# Designing a nanobody against Ala-tRNA(Pro) hydrolase

The surface covered by this nanobody, on an Ala-tRNA(Pro) hydrolase from Gammaproteobacteria, had two parts. A charged helix faced CDR2, while a leucine-rich patch that included the target's N-terminal helix faced CDR3. Between them, a backbone group and a glutamine offered hydrogen bonds to CDR1.

Target sequence: MEALLSRLGIAFNKVEHPPLPDCQAADRFGLARPGQRIKNLFLRDNYGRQHILLLTTPDKQVDLKALSRQSGLSRLGFASAERLERYLGVAPGAVSLLALAQAPQGTVALWIDEALWQGQDFQCHPLVSHQTLVIPKTGVERFCDHLGIIPKVLAVPSR

Starting nanobody: QVQLVESGGGLVQAGGSLRLSCAASGITVSANNMAWYRQDPGKQRALVARILSSGSAFYDDSVKGRFTISRDNAKNTVHLQMNSLKPEDTAVYYCNAFDLLTLEKYWGQGTQVTVSS

Residues are numbered sequentially along each chain, not by an antibody scheme. All structures and binding effects were predicted by computation rather than measured. Each mutant was compared with the parent, meaning the best design up to that point.

## 1. L101Y

Taken alone, the L101Y mutant was predicted to bind about as tightly as the parent. Leucine and tyrosine at this CDR3 position both rested against target V128, so the larger ring apparently added little. Leucine stayed.

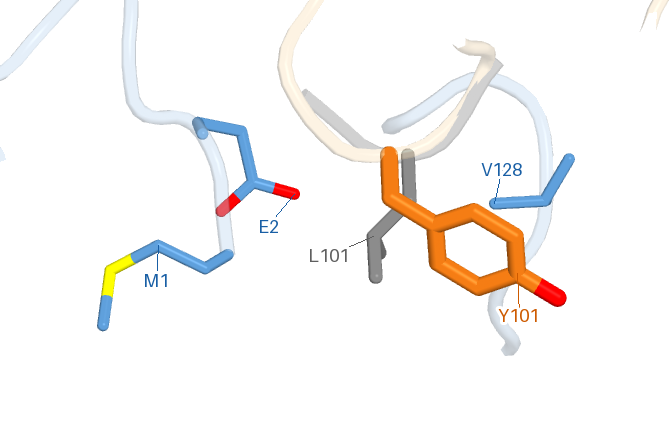
L101Y is shown with the old side chain in gray, the new one in orange, and target M1, E2 and V128 in blue. Here and below, any dashes link polar atoms that lie close in one sampled model; the text counts only contacts that most of the models share.

## 2. S56K

With S56K, the modelled binder gripped the target better. The CDR2 serine had only grazed target E85, whereas the longer, positively charged lysine formed a salt bridge with it, the likely source of the gain. Binder framework residues Y37 and L47 also came to lie against target P104. This mutant became the parent.

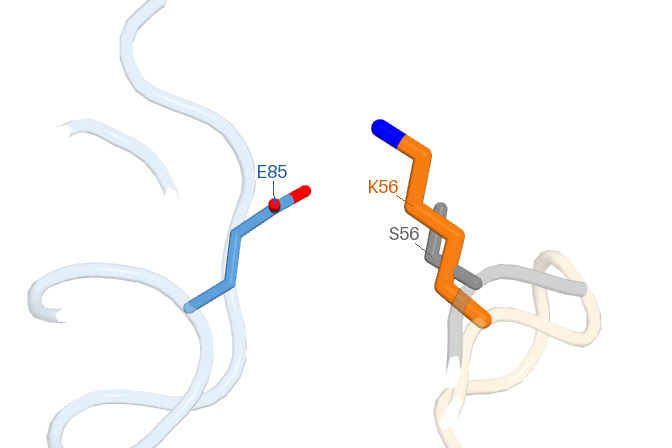
S56K is shown beside target E85.

## 3. L103Y/E104Y

The L103Y/E104Y mutant looked, in prediction, like a far worse binder than the parent. In CDR3, L103 had nestled among target L4, L98 and L127, and binder E104 had formed a salt bridge with target R7. Tyrosine at 103 found new contacts, including a hydrogen bond to the target L127 backbone, but left target L4. Tyrosine at 104 still touched target R7 but had no charge to pair with it. Either change could have been responsible, and neither was kept.

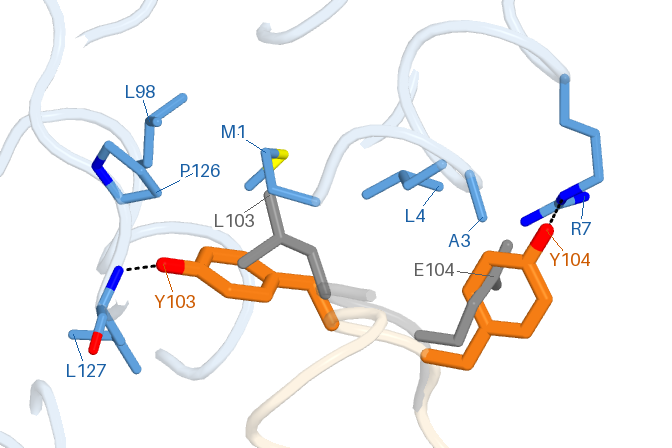
L103Y/E104Y is shown with target M1, A3, L4, R7, L98, P126 and L127.

## 4. A57G/L101M

Modelled together, A57G/L101M appeared to enhance binding. CDR2 position 57 made no persistent target contact as either alanine or glycine. In CDR3, L101 had touched target M1 and V128 in this parent, while methionine touched only V128. These contacts did not explain the gain, and neither mutation could be credited alone. Both were carried forward.

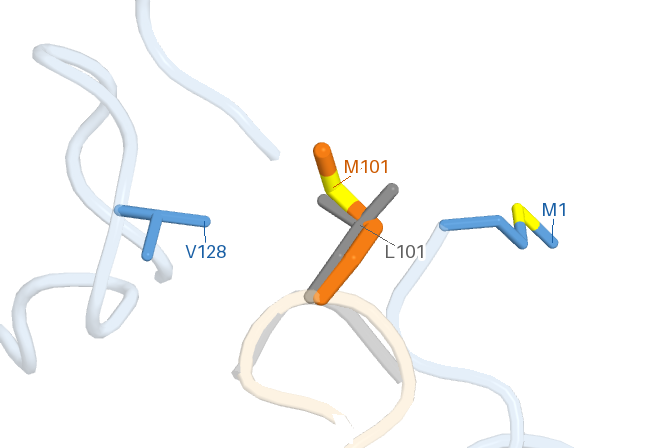
L101M is shown with target M1 and V128.

## 5. F98S

Once F98S was introduced, the predicted interaction weakened sharply. This CDR3 phenylalanine had lain against target A101, Q102 and L127, and the mutant could not be placed reliably on the target. A small, polar serine presumably could not replace the ring's broad nonpolar surface. Phenylalanine stayed.

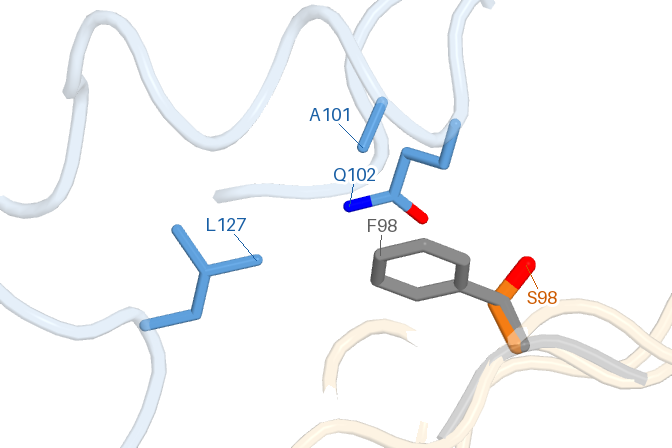
F98S, laid onto the parent's pose, is shown with target A101, Q102 and L127.

## 6. L103F

With L103F introduced, the computed affinity fell steeply. The CDR3 phenylalanine still met target L98 and L127, but exchanged target E2 and L4 for M1. Next door, binder T102 lost its backbone hydrogen bonds to target A3 and L4. The bulky ring may have disturbed the loop's pairing with the target's N-terminus, and it was rejected.

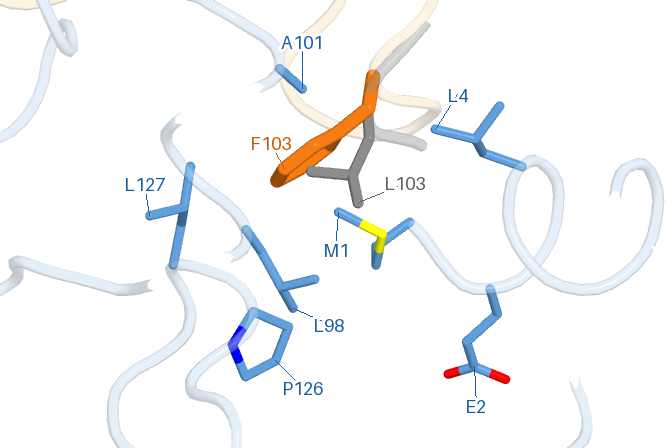
L103F is shown among target M1, E2, L4, L98, A101, P126 and L127.

## 7. F58A

On its own, F58A gave a mutant that was expected to bind more tightly than the parent. Alanine at this CDR2 position gave up phenylalanine's contact with target E82 but still touched E85 and R86. Binder R50 traded a hydrogen bond to the target Y87 backbone for bonds to target Q102 and the E85 backbone, and binder L52 reached target V90. Removing the ring plausibly let CDR2 settle better against the charged helix. The mutation joined the parent.

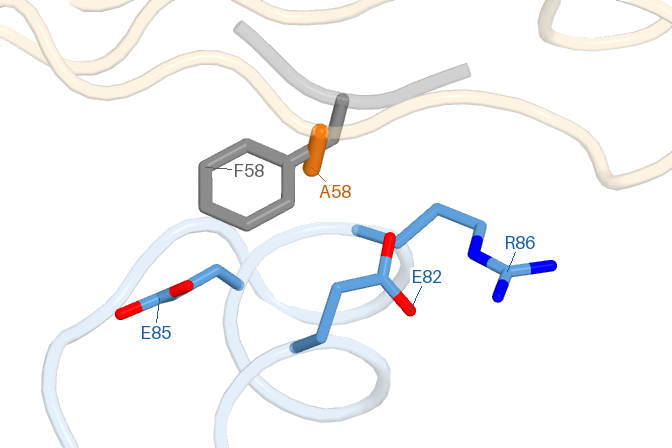
F58A is shown with target E82, E85 and R86.

## 8. L52G

With L52G, the modelled binder gripped the target worse. The CDR2 leucine had covered target E85, G89 and V90, while glycine made no lasting contact. The salt bridge from binder K56 to target E85 also disappeared, suggesting that a side chain at 52 helped position its neighbours. Leucine was retained.

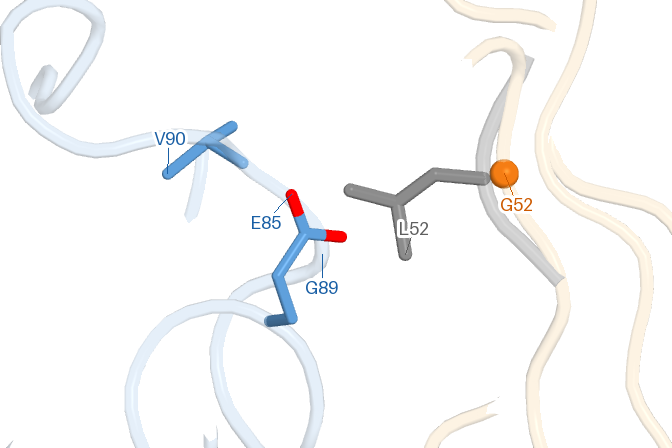
L52G is shown with target E85, G89 and V90.

## 9. Y59H

In prediction, the Y59H mutant looked like neither a better nor a worse binder than the parent. This CDR2 residue had hydrogen-bonded through its backbone to target E82 and R86, and histidine kept the bond to R86. Because the contact ran through the main chain, the change of ring probably mattered little. The parent was unchanged.

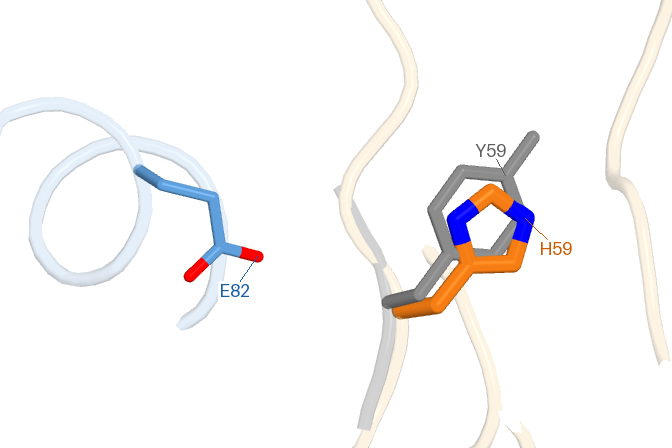
Y59H is shown beside target E82.

## 10. N33L

When modelled, N33L appeared to impair binding severely. The CDR1 asparagine had hydrogen-bonded to target Q102 and the target G89 backbone, and no convincing complex emerged with leucine. Although similar in size, leucine's side chain cannot form hydrogen bonds, which may explain the loss. Asparagine stayed.

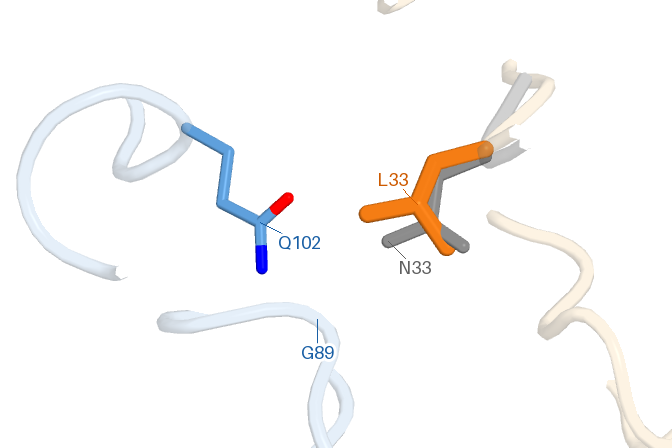
N33L is shown with target G89 and Q102.

## 11. L52V

Once L52V was introduced, the predicted interaction remained about as strong. Valine kept leucine's contact with target G89 but no longer reached E85 or V90. Set beside the glycine result, this suggested that a modest aliphatic side chain was enough at this CDR2 site. The parent kept leucine.

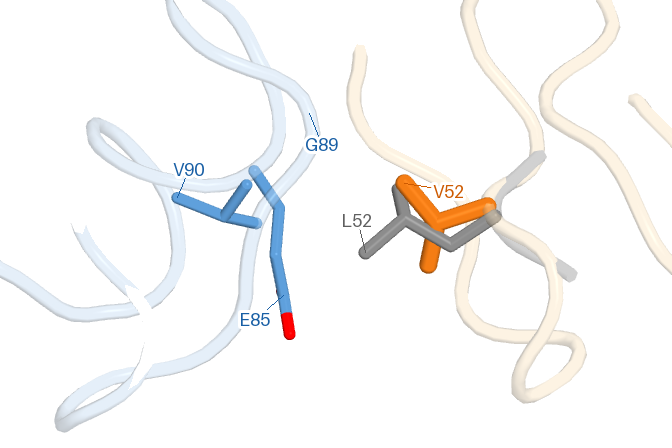
L52V is shown with target E85, G89 and V90.

## 12. N33Q

With N33Q introduced, the computed affinity dropped greatly. Glutamine carries the same amide that had linked CDR1 to target G89 and Q102, yet the mutant had no dependable placement. Its extra methylene probably put the amide out of position, implying that reach mattered as well as polarity. The mutation was discarded.

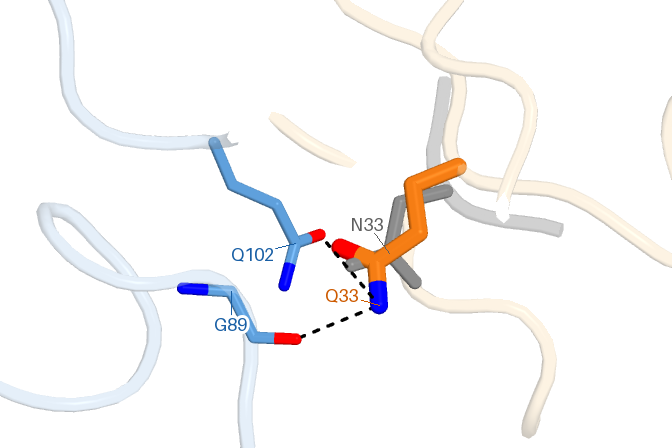
N33Q is shown with target G89 and Q102.

## 13. F98Y

Taken alone, the F98Y mutant was predicted to bind far less tightly than the parent. The CDR3 ring still met target A101, Q102 and L127, so its own contacts did not explain the loss. Elsewhere, binder R50 lost a hydrogen bond to target Q102, and binder T102 lost its backbone bond to target A3. The added hydroxyl may have been hard to accommodate, and phenylalanine was retained.

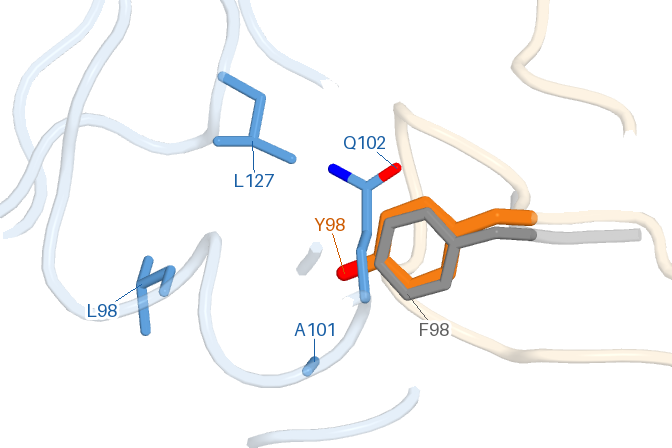
F98Y is shown with target L98, A101, Q102 and L127.

## 14. N33F/Y59S

With N33F/Y59S, the modelled binder gripped the target far worse, and its position on the target became uncertain. Phenylalanine removed the CDR1 amide that had bonded to target G89 and Q102, whereas serine in CDR2 could in principle have kept the backbone bonds to target E82 and R86. Earlier mutants made N33F the likelier cause, though this pair did not isolate it. Neither mutation was kept.

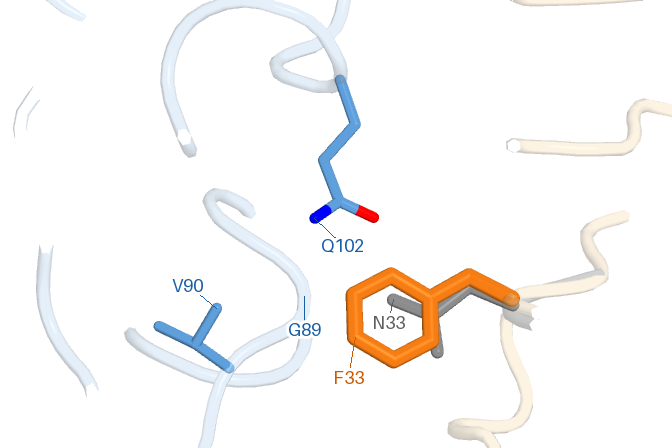
N33F, laid onto the parent's pose, is shown with target G89, V90 and Q102.

## 15. L52F

The L52F mutant looked, by computation, like a much worse binder than the parent. Leucine had fitted against target E85, G89 and V90, but phenylalanine yielded no trustworthy complex. A rigid ring was probably too large for this CDR2 site, so leucine stayed.

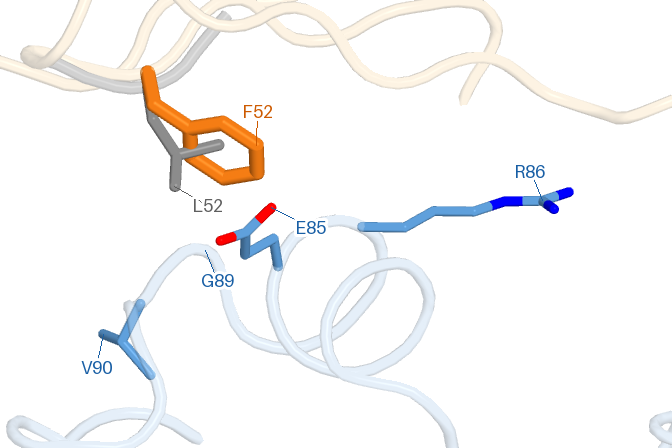
L52F is shown with target E85, R86, G89 and V90.

## 16. L103I

In the model, L103I appeared to impair binding. Isoleucine kept this CDR3 position's contacts with target L4 and L127 and added L5, but lost target E2 and L98. Since the two side chains are isomers, the patch seemed sensitive to shape as well as size. The mutation was rejected.

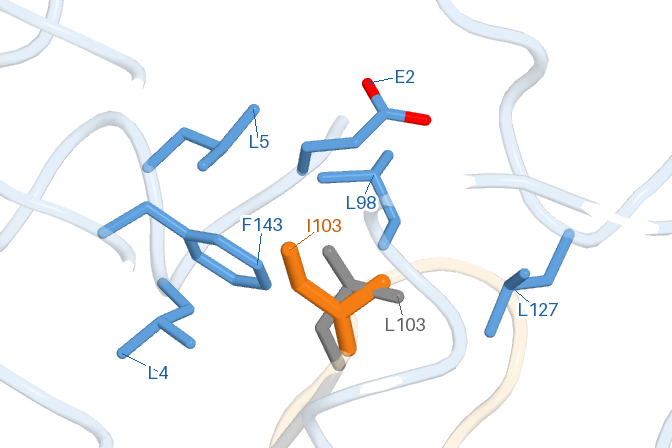
L103I is shown among target E2, L4, L5, L98, L127 and F143.

## The final design and what the target wants

The best design carried S56K/A57G/F58A/L101M and was predicted to bind far better than the starting nanobody, with a confidently modelled interface.

Final sequence: QVQLVESGGGLVQAGGSLRLSCAASGITVSANNMAWYRQDPGKQRALVARILSSGKGAYDDSVKGRFTISRDNAKNTVHLQMNSLKPEDTAVYYCNAFDLMTLEKYWGQGTQVTVSS

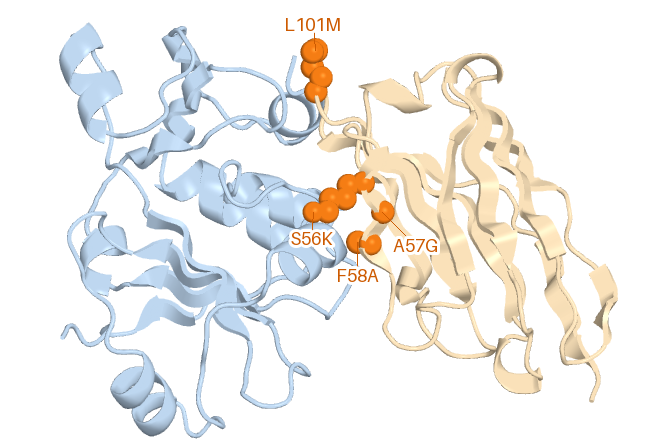
The whole final complex is shown with the target in pale blue, the binder in pale orange, and the side chains that differ from the start as orange spheres.

Against the target's nonpolar patch, the predictions favored phenylalanine at binder position 98 and leucine at 103, where even close relatives did worse. Beside them, binder T102 paired with the target backbone and binder E104 with target R7, though neither was mutated alone. In CDR1, they favored the short amide of N33 over every replacement tried.

Along the charged helix, the predictions favored lysine at binder position 56 to meet target E85, a small alanine at 58, and leucine or valine at 52. Binder positions 59 and 101 tolerated some change, and A57G/L101M was supported only as a pair. The changes to avoid, by these predictions, were aromatic rings at binder positions 52 and 103, isoleucine at 103, glycine at 52, serine or tyrosine at 98, and a longer or nonpolar side chain at 33.